Fitting a helical minibinder to a bacterial 4-vinyl reductase domain

A largely nonpolar protein surface poses a problem of fit. Burying it away from water is favorable, but a partner must match its shape while accommodating the polar groups scattered across it. The site considered here, on a bacterial 4-vinyl reductase (4VR) domain-containing protein, combines helices rich in hydrophobic side chains with a loop bearing asparagine, phenylalanine and lysine. All structures, and every gain, loss or lack of change described below, come from computation rather than measurement.

Target sequence: MEKLLKGMFFQEIVDQVHGQKGEKALCELERQFGKPLTFSNFKGYPLEDHLRLLELGSKIIFKDKDRKEAIFEMGKLSWLTFAQSMVGKTVLALYAKDLRKTALSIAKLWGMITNFGVRECQDLGERKVKIIIKEDPRPPEYIVGVLSGAVEFFKAVPKIETKVFSSEHCEFIVSWENPRT

Starting binder sequence: MTKEEAKELLDELLEEIEENPDAVDELDVDIDDDDAELPEGVPLGEFLVEAIRKLRRFIRENE

The binder has 63 residues and three helices. Its first helix lies against target Met86 and Thr90 and, together with the second, meets target Phe42 in the loop. Its third helix also reaches Phe42 and covers target Val91, Leu94, Tyr95 and Met112. All mutations are in the binder. Each variant is made from, and compared with, the best design so far, called the template.

The first variant changes leucine 38 to phenylalanine, glutamate 50 to leucine and leucine 55 to asparagine, and is predicted to weaken binding. In the template, Leu38 sits in a loop with no lasting target contact, while in the third helix Glu50 grazes target Tyr95 and Leu55 rests against target Leu94. The variant cannot be placed reliably on the target. Putting a polar amide beside Leu94 is a plausible cost, but the three effects cannot be separated.

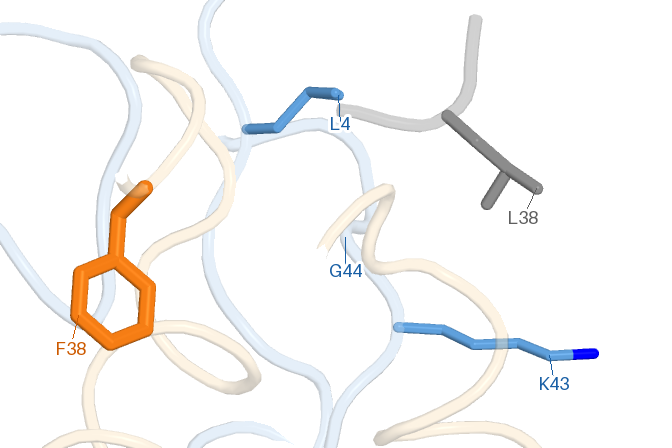
Leucine 38 to phenylalanine near target Leu4, Lys43 and Gly44, with the variant laid onto the template's pose; in the close-ups, old side chains are gray, new ones orange and target residues blue. Each close-up shows one of several predicted models, with close polar atoms joined by dashes; a bond that most other predictions lack is treated as absent in the text.

Changing glutamate 16 to tyrosine is predicted to strengthen binding greatly. Both side chains reach from the first helix to target Phe42 and Met86, but an aromatic ring probably suits these nonpolar neighbors better than a carboxylate, which is costly to remove from water. Other binder residues gain contacts too: Glu12 forms a salt bridge with target Lys89, Leu13 meets target Met86, and Asn20 hydrogen-bonds to target Asn41. This variant becomes the template.

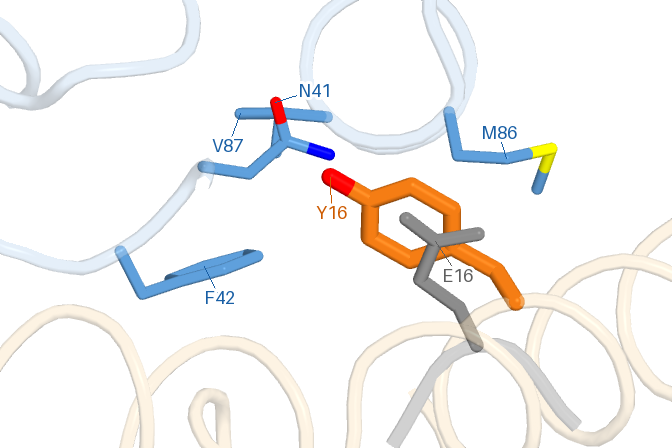
Glutamate 16 to tyrosine, with target Asn41, Phe42, Met86 and Val87.

When aspartate 22 to glutamine is combined with phenylalanine 47 to aspartate, binding is predicted to weaken sharply. Asp22, in the second helix, only skirts the target loop, whereas Phe47, in the third, lies against target Thr90, Val91, Tyr95 and Met112. The variant has no dependable bound arrangement. Replacing a large ring with a small charged group in such nonpolar surroundings is the likelier cause, although neither mutation is tested alone.

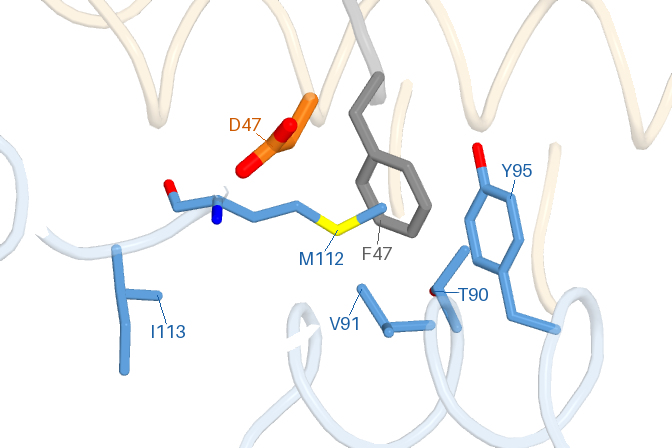
Phenylalanine 47 to aspartate, with target Thr90, Val91, Tyr95, Met112 and Ile113.

Leucine 9 to phenylalanine together with leucine 13 to phenylalanine is predicted to weaken binding severely. In the template's first helix, Leu9 brushes target Met86, Thr90 and Ala93, and Leu13 sits against Met86. With both rings present, the binder's position becomes uncertain. The mutations preserve hydrophobicity, so the difficulty may be too much bulk on successive turns of the helix.

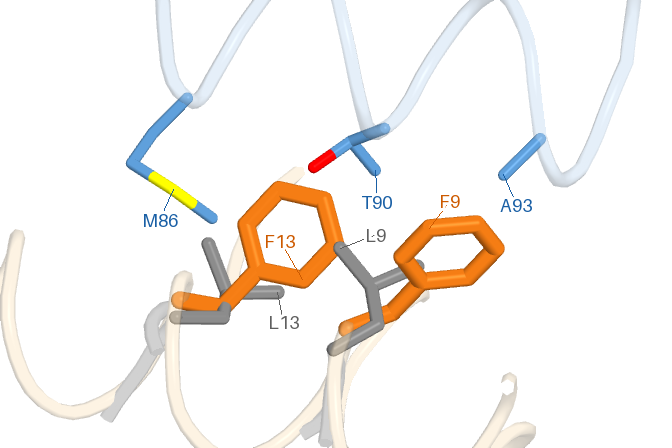
Leucines 9 and 13 to phenylalanine beside target Met86, Thr90 and Ala93, with the variant laid onto the template's pose.

The pair alanine 51 to serine and lysine 54 to isoleucine is predicted to strengthen binding. Both original residues, in the third helix, make only glancing contact around target Leu94 and Tyr95. Ser51 now hydrogen-bonds to Tyr95, and Ile54 fits against both Leu94 and Tyr95. A small hydroxyl and a branched hydrocarbon seem to answer the polar and nonpolar parts of this patch, though their shares of the gain are unknown. Both are carried into the new template.

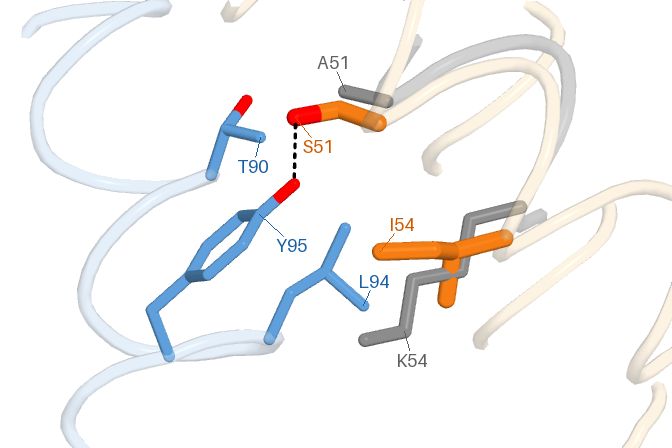
Alanine 51 to serine and lysine 54 to isoleucine, with target Thr90, Leu94 and Tyr95.

On its own, aspartate 22 to phenylalanine is predicted to weaken binding by a wide margin. Asp22 lightly touches target Phe42 and Lys43, but the new ring finds no stable contact, and the hydrogen bond from binder Asn20 to target Asn41 disappears. The aspartate may help through attraction to Lys43, with which it forms a salt bridge in the starting design, or by stabilizing the beginning of the second helix. Its loss could therefore also have mattered in the earlier glutamine variant.

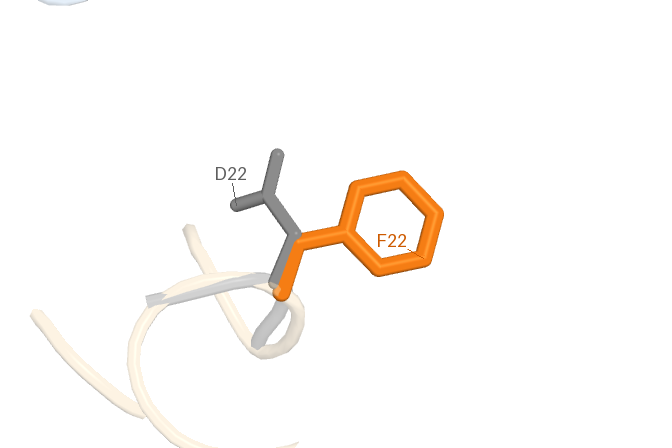
Aspartate 22 to phenylalanine, with the old binder laid onto the new pose and no target residue near enough to draw.

Another variant changes tyrosine 16 to glutamate, leucine 44 to phenylalanine and serine 51 to alanine, and is predicted to weaken binding greatly. It gives up the ring against target Phe42 and Met86 and the hydroxyl that bonds to target Tyr95, while enlarging a third-helix residue that lies against target Phe42 and Val87. No trustworthy model of the complex results. Since the variant undoes the favorable mutation at position 16, it says little about Phe44 itself.

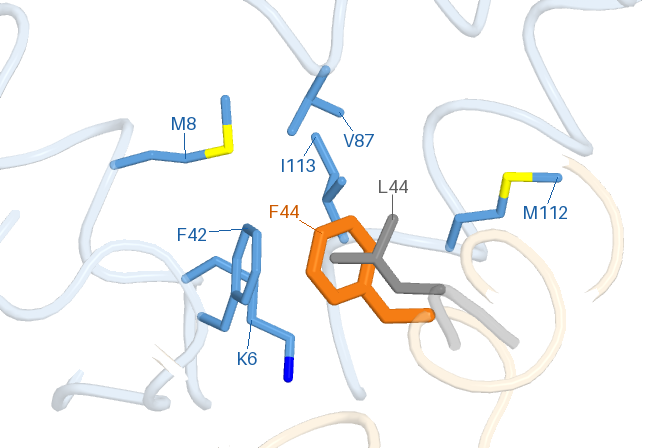
Leucine 44 to phenylalanine, with target Lys6, Met8, Phe42, Val87, Met112 and Ile113.

Alanine 23 to serine, paired with proline 43 to leucine, is predicted to weaken binding. Ser23 keeps the second helix's contact with target Phe42, but brings a polar group to that ring. Early in the third helix, Pro43 sits closely against target Met112, whereas Leu43 only grazes it. Binder Val42 gains contact with Met112, apparently without making up the loss. Either the added polarity or the loss of proline's compact, rigid ring could be responsible.

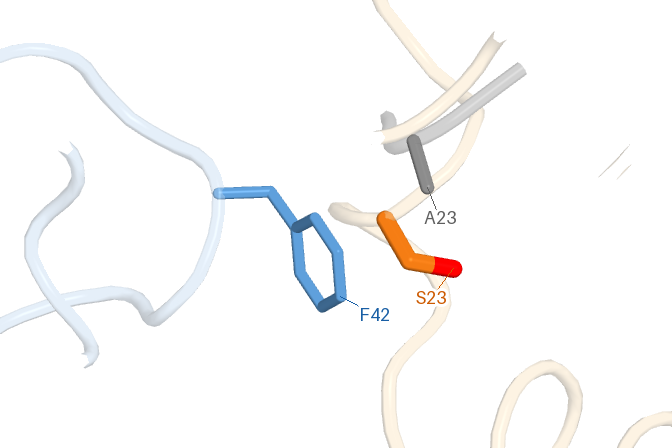
Alanine 23 to serine, with target Phe42.

With tyrosine 16 to tryptophan and isoleucine 54 to valine, binding is predicted to weaken. Trp16 retains contact with target Phe42 and Met86 and extends to target Val87, and binder Asp22 closes in on Phe42. The shorter Val54 still meets target Leu94 but no longer reaches Tyr95. The loss may arise there or from an awkward fit of the larger ring; either way, reaching an extra target residue does not ensure a better design.

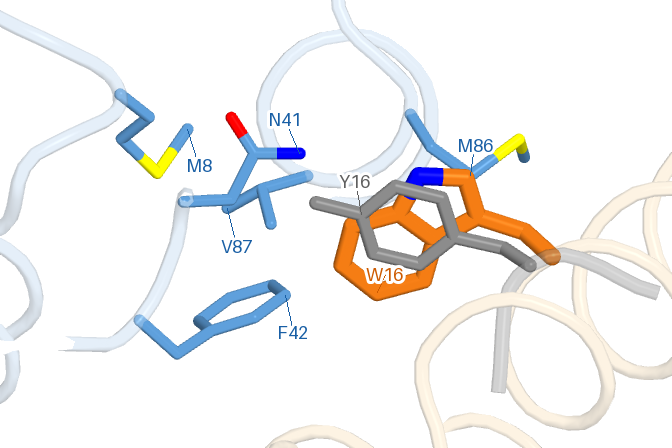
Tyrosine 16 to tryptophan, with target Met8, Asn41, Phe42, Met86 and Val87.

Isoleucine 59 to valine is predicted to leave binding essentially unchanged. This position lies late in the third helix, and neither side chain keeps contact with the target, so trimming one carbon appears to matter little. The template retains Ile59.

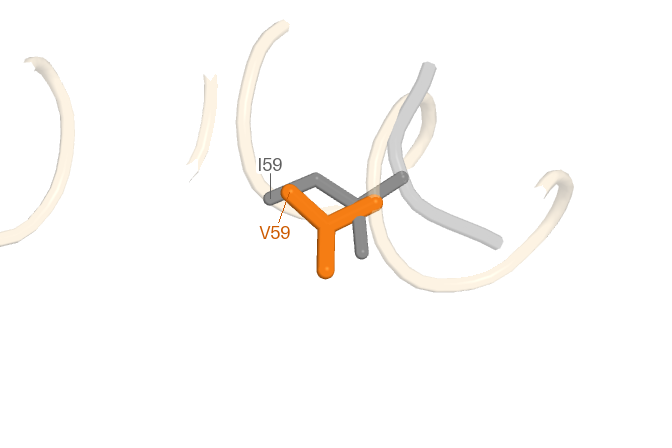
Isoleucine 59 to valine, with no target residue near enough to draw.

Together, lysine 3 to leucine, valine 24 to isoleucine and glutamate 46 to arginine are predicted to strengthen binding. These positions lie in the first, second and third helices respectively, and none holds a contact with the target before or after mutation. Direct contacts thus do not explain the gain, which might reflect the binder's own packing or charge balance. All three mutations enter the template.

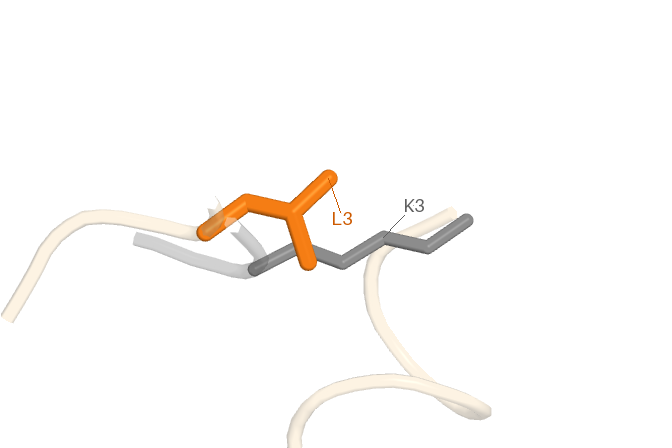
Lysine 3 to leucine, with no target residue close enough to show.

Glutamate 8 to arginine, glycine 41 to aspartate and valine 42 to proline have little combined effect on predicted binding. Position 8 is in the first helix and the other two are in the loop before the third. Neither the old nor the new residues engage the target consistently, which may explain why such different chemistry is tolerated. The template stays as it is.

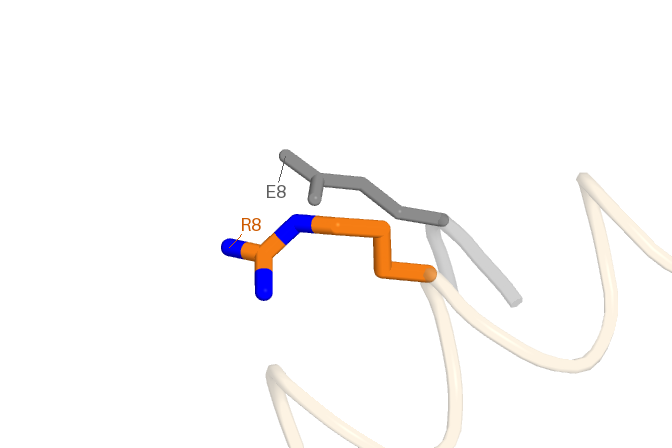
Glutamate 8 to arginine, with no target residue in drawing range.

Combining leucine 9 to phenylalanine with tyrosine 16 to phenylalanine is predicted to weaken binding. Phe9 presses against target Met86, Lys89, Thr90 and Ala93, which Leu9 only brushes, and Phe16 still covers target Phe42 and Met86. Although binder Asp22 gains contact with Phe42, binder Asn20 loses its hydrogen bond to target Asn41, and binder Leu44 and Leu48 lose target Ile113 and Phe42 respectively. Extra bulk at position 9 may shift the binder, or the missing tyrosine hydroxyl may matter.

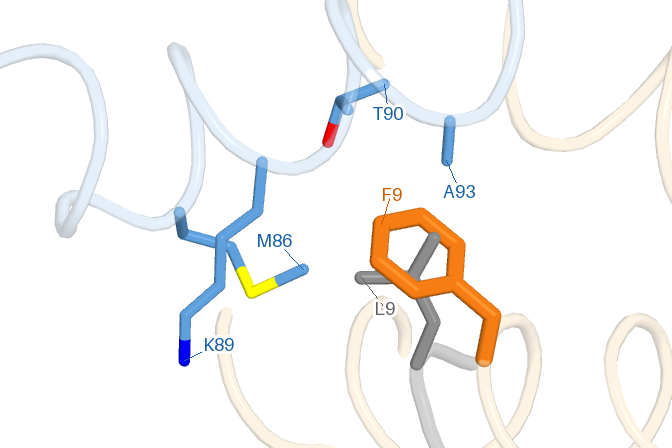
Leucine 9 to phenylalanine, with target Met86, Lys89, Thr90 and Ala93.

Glutamate 50 to aspartate and isoleucine 52 to leucine, both in the third helix, are together predicted to weaken binding. Position 50 grazes target Tyr95 as before, position 52 remains out of steady contact, and binder Leu9 moves closer to target Met86. These contacts offer no clear explanation. Aspartate's lower helix propensity is one possibility, and altered packing within the binder is another.

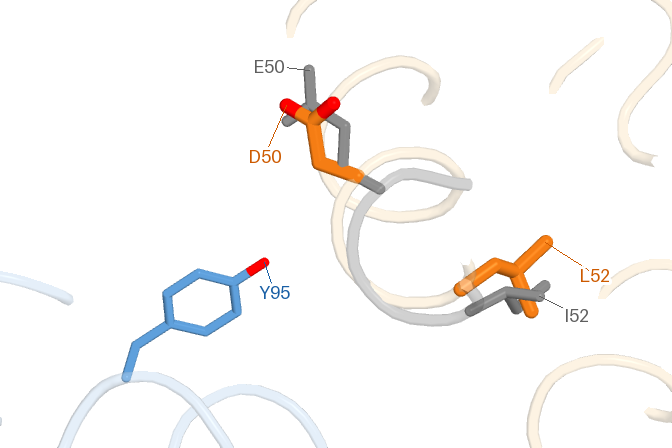
Glutamate 50 to aspartate and isoleucine 52 to leucine, with target Tyr95.

The single mutation leucine 9 to isoleucine is predicted to weaken binding greatly. Ile9 still brushes target Met86, Thr90 and Ala93, and loses only a light touch on target Lys89, which seems too little to account for the effect. Isoleucine has the same size as leucine but branches nearer the backbone, so it may disturb how the first helix sits within the binder.

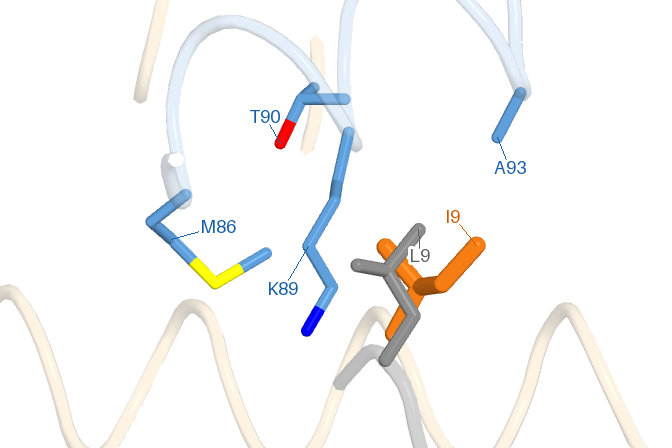
Leucine 9 to isoleucine, with target Met86, Lys89, Thr90 and Ala93.

A variant carrying leucine 9 to isoleucine, leucine 13 to glutamine and isoleucine 54 to methionine is predicted to weaken binding sharply. It puts an amide where Leu13 meets target Met86 and a flexible chain where Ile54 meets target Leu94 and Tyr95, and its bound position cannot be established. Because Ile9 alone is so costly, the other two mutations cannot be judged from this result.

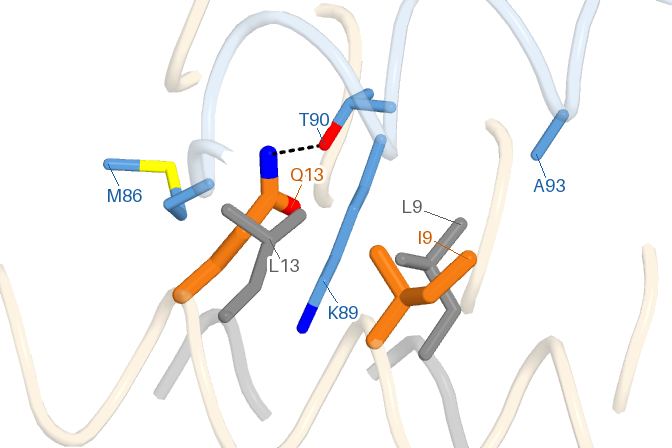
Leucine 9 to isoleucine and leucine 13 to glutamine, with target Met86, Lys89, Thr90 and Ala93.

Changing leucine 13 to valine is predicted to weaken binding by a large amount. Val13 still contacts target Met86, but the interface rearranges. Binder Leu9 settles against target Thr90, and binder Leu48 exchanges target Phe42 for Met86. The contact between binder Leu44 and target Ile113 is lost, as is the hydrogen bond from binder Asn20 to target Asn41. Leucine's particular shape may keep the helices correctly spaced, consistent with the poor showing of the phenylalanine and glutamine variants at this position.

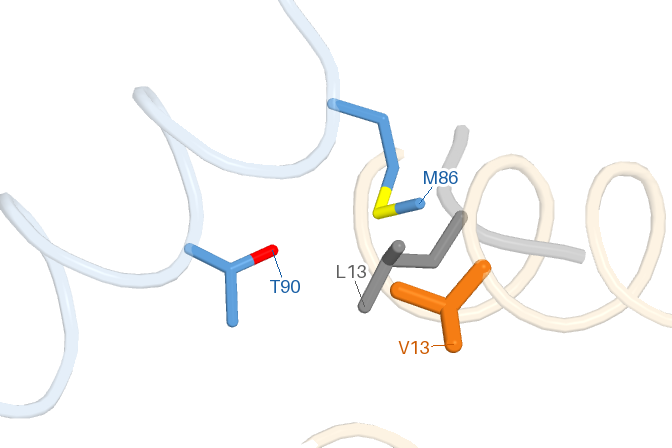
Leucine 13 to valine, with target Met86 and Thr90.

The best design overall is the template carrying Leu3, Tyr16, Ile24, Arg46, Ser51 and Ile54. Its interface is modelled with confidence, and it is predicted to bind far more strongly than the starting design.

Final binder sequence: MTLEEAKELLDELLEYIEENPDAIDELDVDIDDDDAELPEGVPLGRFLVESIRILRRFIRENE

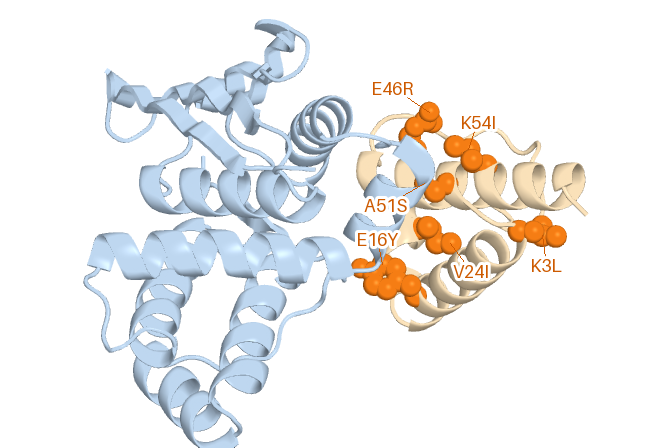
The whole final complex, with the target in pale blue, the binder in pale orange and side chains that differ from the start as orange spheres.

For this target, the predictions favor closely fitted nonpolar side chains supported by a few polar interactions. Target Phe42 and Met86 are best served by an aromatic residue at binder position 16, with tyrosine the best supported. Binder Ala23, Leu44 and Leu48 add cover to Phe42, and binder Leu13 to Met86. Along the binder's third helix, the favored arrangement places Pro43 against target Met112, Phe47 against target Thr90, Val91 and Tyr95, Ile54 against target Leu94 and Tyr95, and Leu55 against Leu94. The polar links join binder Glu12 to target Lys89, binder Asn20 to target Asn41, and binder Ser51 to target Tyr95.

The predictions also favor keeping leucine at binder positions 9 and 13 and aspartate at 22, where single mutations are very costly even though two of these residues touch the target only lightly. Charged or polar replacements for Phe47 and Leu55, and shortening of Ile54, are best avoided, although that evidence comes from combined mutations. Extra bulk and hydrophobicity do not reliably improve predicted binding here, and even a seemingly conservative mutation must preserve the fit.